An arginine on a helix of the target, a phage integrase N-terminal domain-containing protein from Enterobacterales, faces two helices of an 84-residue minibinder. All structures and binding effects described here are computed predictions, with no experimental measurement behind them.

Target sequence: MGKLGGEMKALAKHCGGSHKTVNDRIHIVQRFDHHLRVLNVHIQRVAQIKVRYIESYIHERLAQGIGKRTLQNEMASLRAVLQQAGRKQVAEHEWLTNKSLGLAGASRSGTRQAITPEHYHHVLETARMKD

Starting binder: MSDKEIAKEYGERMNDLLDNAKDKKKRRKQAFKIARELKEKVGPEKAEKYMKKIEKLEKKKGGSPDLWQAKKIFDQLVNELKSQ

Backbone model:
Amino acid sequence: MGKLGGEMKALAKHCGGSHKTVNDRIHIVQRFDHHLRVLNVHIQRVAQIKVRYIESYIHERLAQGIGKRTLQNEMASLRAVLQQAGRKQVAEHEWLTNKSLGLAGASRSGTRQAITPEHYHHVLETARMKD
Amino acid sequence: MSDKEIAKEYGERMNDLLDNAKDKKKRRKQAFKIARELKEKVGPEKAEKYMKKIEKLEKKKGGSPDLWQAKKIFDQLVNELKSQ
């Protein structure tokens, strides 16, 4: 775990909560840190985290088929860590709302007219390749 | 300028745009423009397989997920050009 991952882990512990909540938060920040390493983003401090890094993380997770509610919970953890670090401007950025990230219920936003749970997941597929 | 240097310049321009844009629709439009300019600078032979995918994504009405898929492909092109 690199220097950024270590700082985020320490912050995740300071946000409080149950042992399970802290463990979940730690796993989330470790996964985010790994995402940045895969992208060759070599930042070492939470102060260097940019909005687009979080956007790219969420969209990569969506492309992997991770559910929207799970990613809403992951965003809550990432926001908590960012707020603990004094990065409120990033944590509350208008482009990192659940709506802006595409994490709002896709079946309620018109895909219910297509009547299937597959439409819920097809928001991601339409974003990838099809129209 | 070598293709390596061009790729570095355009990679930096893309990241700067994504970080500093003030309007989400304009950010999307300008991001795809930067990708097309890279293709024009390095020639279609080197960029063709990547740009076909990026151009298809530009024509979709998908919004943010299309942009981030295109960014991933754009970065693959940039990395390939820098490794040559």

That arginine, target R52, lies against binder N15, L18, D19 and W68, and D19 forms salt bridges with both it and target K50. Binder K24 and R27 meet target W95, while binder S64, P65 and W68 gather around target H59. Every mutant is made from the parent, the best binder so far.

## Positions 21 and 24

Changing A to K at position 21 and K to E at position 24 is predicted to weaken binding. Loop residue 21 only grazes target W95 either way. On helix 2, E24 loses the lysine's hydrogen bond to the target S100 backbone and brings negative charge near target E55, a likely repulsion.

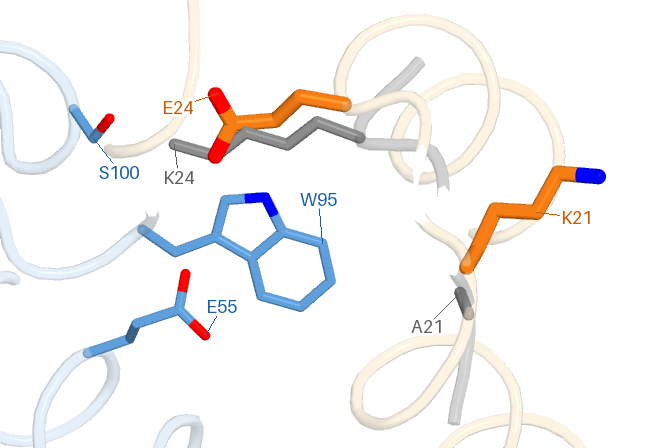
Mutations at 21 and 24, with old side chains gray, new ones orange, and target E55, W95 and S100 blue. These views use one predicted model apiece and draw its polar contacts as dashes; the text goes by what most predictions agree on, which may be fewer bonds.

## Positions 15 and 19

With N to E at position 15 and D to A at position 19, predicted binding is greatly reduced. The mutant cannot be placed reliably on the target. Both helix 1 positions contact target R52 in the parent, and alanine cannot supply the salt bridges of D19, which may explain the loss.

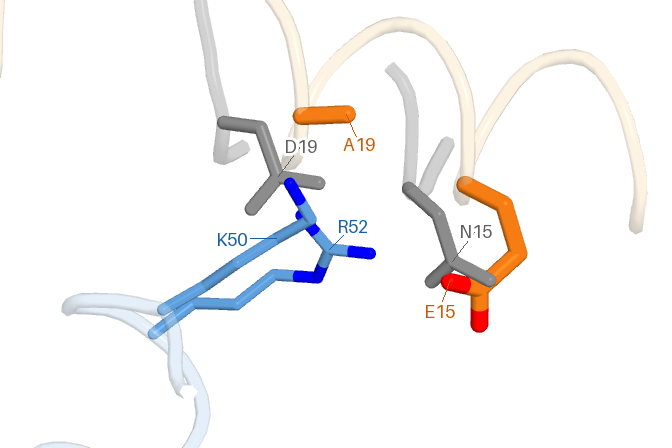
Mutations at 15 and 19, with target K50 and R52.

## Positions 18 and 21

The mutant with L to I at position 18 and A to R at position 21 is far inferior by the score. The binder shifts, yet I18 still rests on target R52 and R21 still skims target W95. These contacts do not explain the drop.

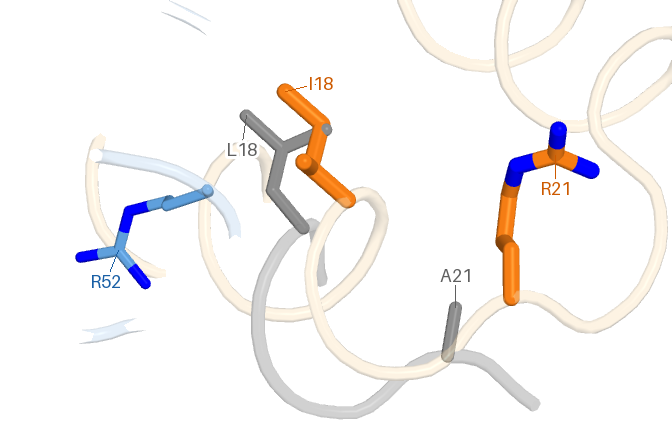
Mutations at 18 and 21, with target R52.

## Positions 19 and 60

Combining D to W at position 19 with K to W at position 60 is predicted to be very damaging. No dependable binding arrangement emerges. Loop residue 60 has no lasting target contact in the parent, so the likelier cause is replacing the small acid beside target K50 and R52 with a bulky, neutral ring.

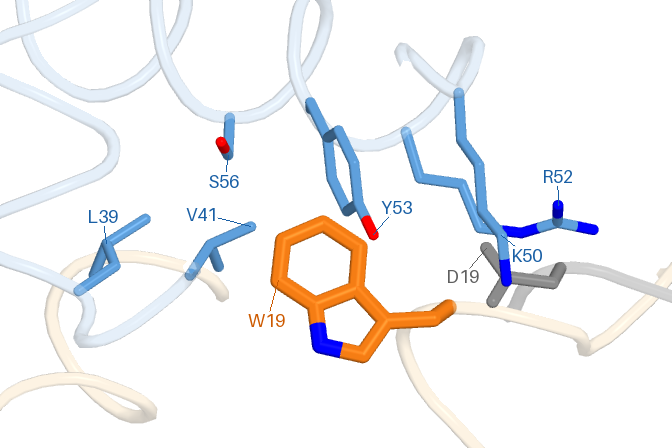
D to W at position 19, with target residues including K50, R52 and Y53.

## Positions 57 and 69

After L to M at position 57 and Q to R at position 69, predicted binding is essentially unchanged, and the parent stays. Neither position, on helices 3 and 4 respectively, steadily touches the target. As the binder shifts, its K72 trades a salt bridge with target E60 for contact with target L39, and its P65 leaves target H59.

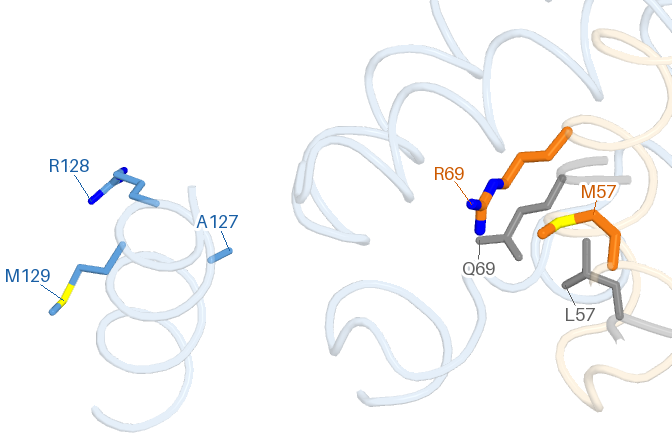
Mutations at 57 and 69, with target A127, R128 and M129.

## Positions 15 and 68

Together, N to E at position 15 and W to M at position 68 are predicted to be tolerated, scoring about level, and are not kept. E15 gains a salt bridge to target R52. In a shifted pose, M68 retains target R52 and S56 but exchanges E55 and H59 for L39 and Y53. Gains and losses may cancel.

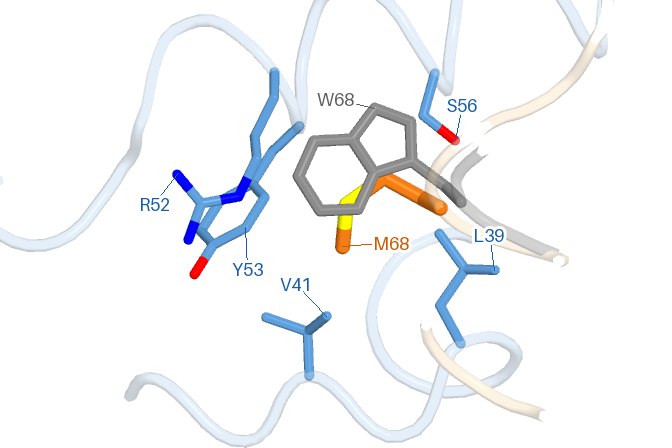
W to M at position 68, with the old binder overlaid on the new pose beside target L39, R52, Y53 and S56.

## Positions 18 and 57

A mutant carrying L to Y at position 18 and L to D at position 57 is predicted to bind more weakly. Y18 still meets target R52, and residue 57 stays off the interface. The repositioned binder pairs its K24 with target E55 but also brings its D66 near that acid, possibly at a cost.

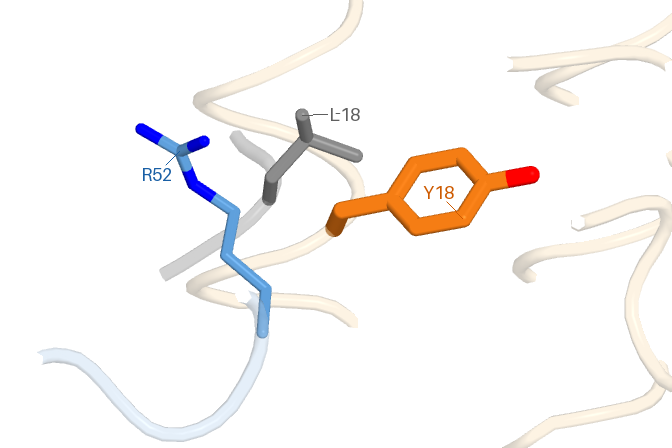
L to Y at position 18, with target R52.

## Positions 57 and 60

Mutating L to V at position 57 and K to M at position 60 leaves predicted binding about the same, and neither is retained. Although the pose moves, neither position holds a target contact before or after.

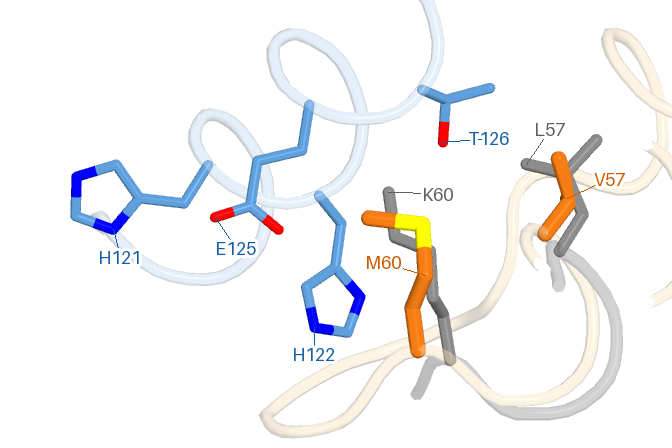
Mutations at 57 and 60, with the old binder overlaid on the new pose and target H121, H122, E125 and T126.

## Positions 19 and 27

Changing D to R at position 19 and R to Y at position 27 is predicted to weaken binding sharply. The binder's placement becomes uncertain. In the parent's arrangement, R19 would face the like charges of target K50 and R52, and tyrosine could not replace the salt bridge from R27 to target E55. Either could be responsible.

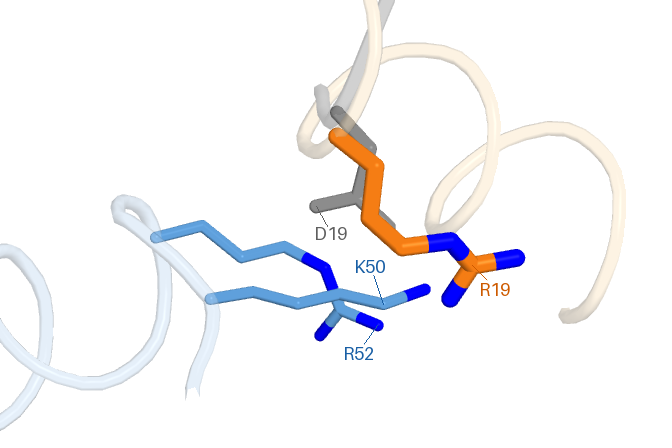
D to R at position 19, superimposed on the parent's pose beside target K50 and R52.

## Positions 65 and 68

The mutant with P to R at position 65 and W to F at position 68 is predicted to bind more tightly and becomes the parent. The pose shifts, and on helix 4, R65 keeps target H59 while reaching target L62. F68 preserves the tryptophan's contacts with target R52, E55, S56 and H59. The longer reach or the smaller ring may help, but their effects are not separated.

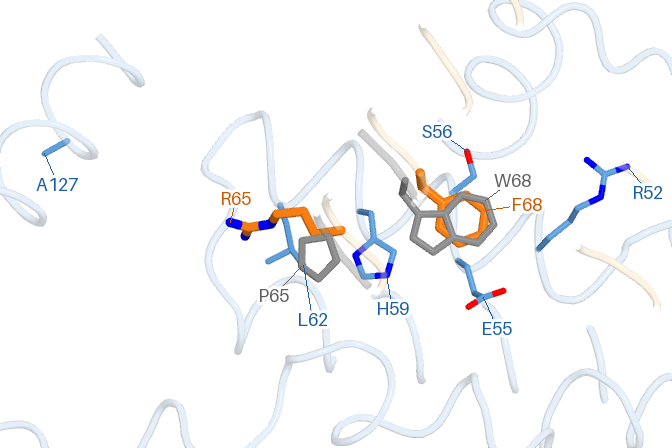
Mutations at 65 and 68, with target R52, E55, S56, H59 and L62.

## Positions 15 and 69

With N to S at position 15 and Q to R at position 69, the mutant is far inferior to the new parent by the score. The shorter S15 hardly reaches target R52, residue 69 loses a faint contact with target A63, and binder R65 leaves target L62. Looser packing is a plausible cause.

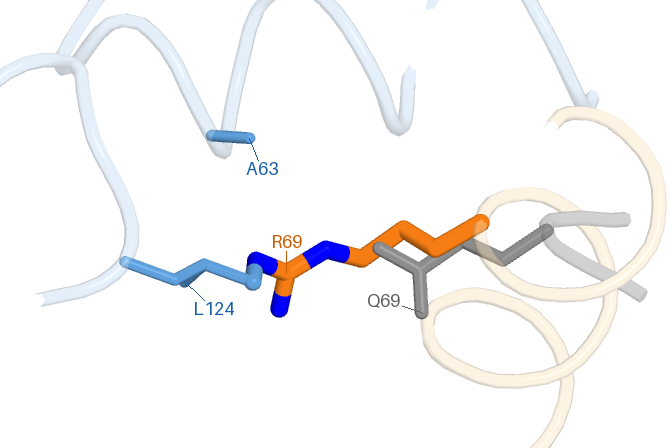
Q to R at position 69, with target A63 and L124.

## Positions 24 and 45

After K to M at position 24 and E to K at position 45, predicted binding is improved, and both mutations join the parent. M24 gives up the hydrogen bond to the target S100 backbone but stays against target W95, whose ring suits a nonpolar neighbor. Binder S64 now hydrogen bonds to that backbone and to target H59. K45, on helix 3, makes no persistent target contact, though it could contribute indirectly.

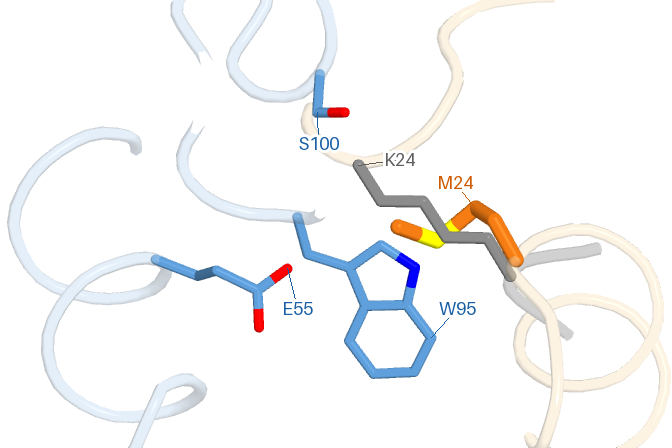
K to M at position 24, with target E55, W95 and S100.

## Positions 21 and 64

Pairing A to I at position 21 with S to N at position 64 is predicted to be strongly damaging. I21, like alanine, only brushes target W95. N64 gains a hydrogen bond to target E55 but loses those to target H59 and the S100 backbone, suggesting that serine's small hydroxyl fits better.

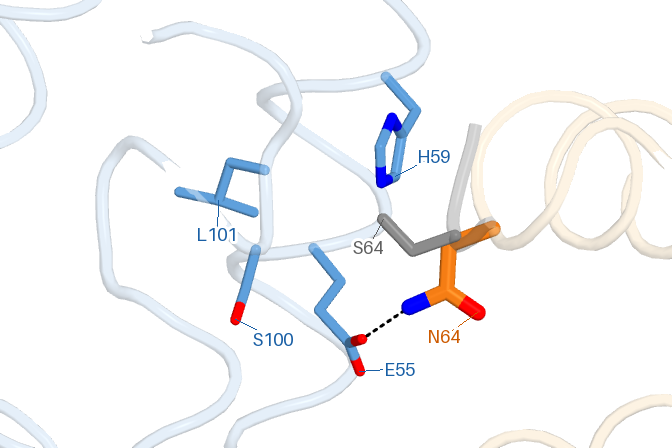
S to N at position 64, with target E55, H59, S100 and L101.

## Positions 19 and 27 revisited

With D to Q at position 19 and R to I at position 27, predicted binding is severely reduced. No trustworthy complex is found. Glutamine is polar but neutral and isoleucine is nonpolar, so losing the salt bridges to target K50, R52 and E55 is the probable reason.

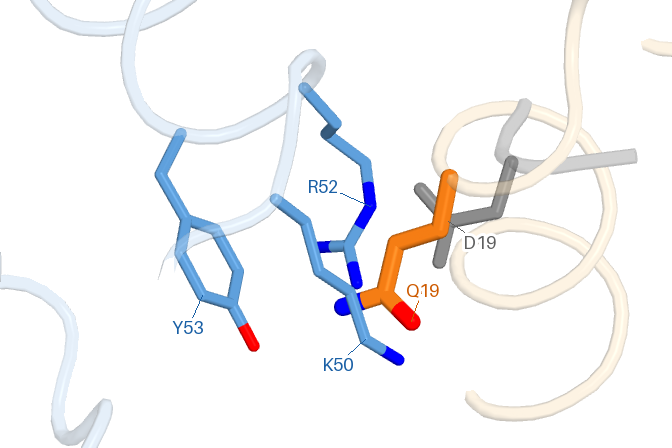
D to Q at position 19, superimposed on the parent's pose beside target K50, R52 and Y53.

## Positions 27 and 64

The mutant with R to K at position 27 and S to D at position 64 is predicted to bind far more weakly. Its position on the target is unresolved. Lysine keeps the charge but may meet target E55 and W95 less well than arginine's flat end, while D64 could repel that same glutamate.

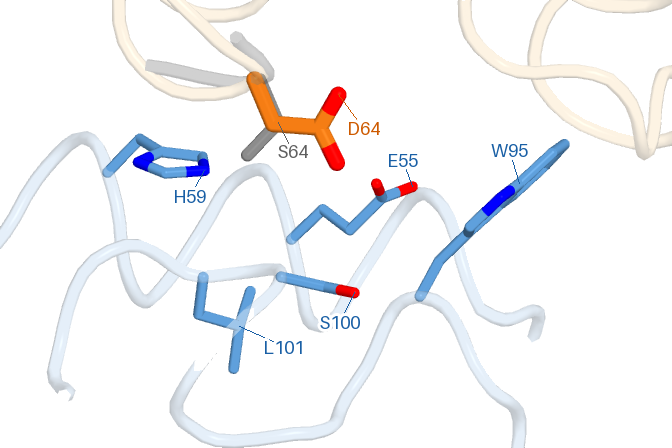
S to D at position 64, superimposed on the parent's pose beside target E55, H59, W95 and S100.

## Positions 24 and 64

Changing M to R at position 24 and S to N at position 64 is predicted to weaken binding, so the parent stays. R24 keeps target W95 and adds hydrogen bonds to target S100. N64 again exchanges the serine's hydrogen bonds for bonding to target E55, which may outweigh that gain.

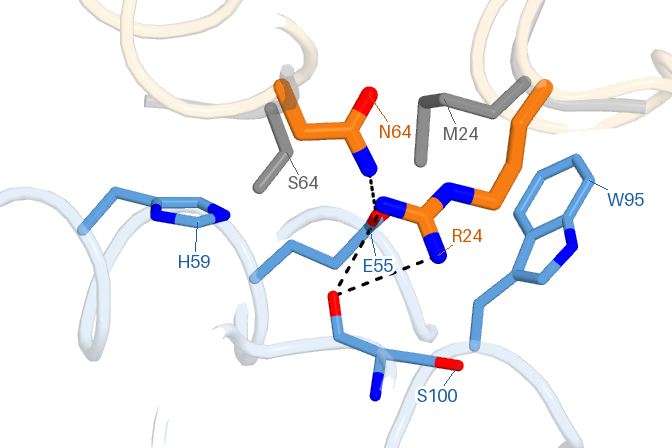
Mutations at 24 and 64, with the old binder overlaid on the new pose beside target E55, H59, W95 and S100.

## What the predictions favor

The best design carries K to M at position 24, E to K at position 45, P to R at position 65 and W to F at position 68. It is predicted to bind far more tightly than the starting binder, with a confidently modelled interface.

Final binder: MSDKEIAKEYGERMNDLLDNAKDMKKRRKQAFKIARELKEKVGPKKAEKYMKKIEKLEKKKGGSRDLFQAKKIFDQLVNELKSQ

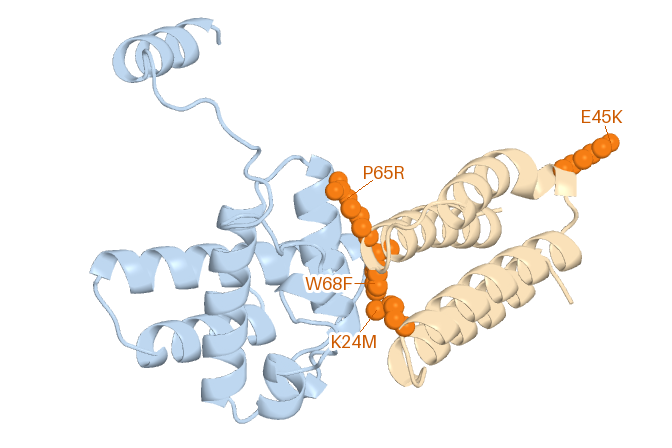
The final complex, with the target pale blue, the binder pale orange and mutated side chains as orange spheres.

The predictions favor complementary charges: an aspartate at binder position 19 for target K50 and R52, and an arginine at 27 for target E55 and W95. Every mutant altering either fares much worse, though always with a second mutation present. Binder N15 and L18 also line target R52, and glutamate at 15 is tolerated in one pairing.

On helix 4, the favored set is a small hydroxyl at 64 for target H59 and the S100 backbone, a long arginine at 65 reaching target L62, and phenylalanine at 68 lying along the target helix. On helix 2, methionine at 24 appears to suit target W95. The predictions argue against acids near target E55, removing the charge at 19 or 27, and enlarging residue 64, even when the replacement gains a hydrogen bond of its own.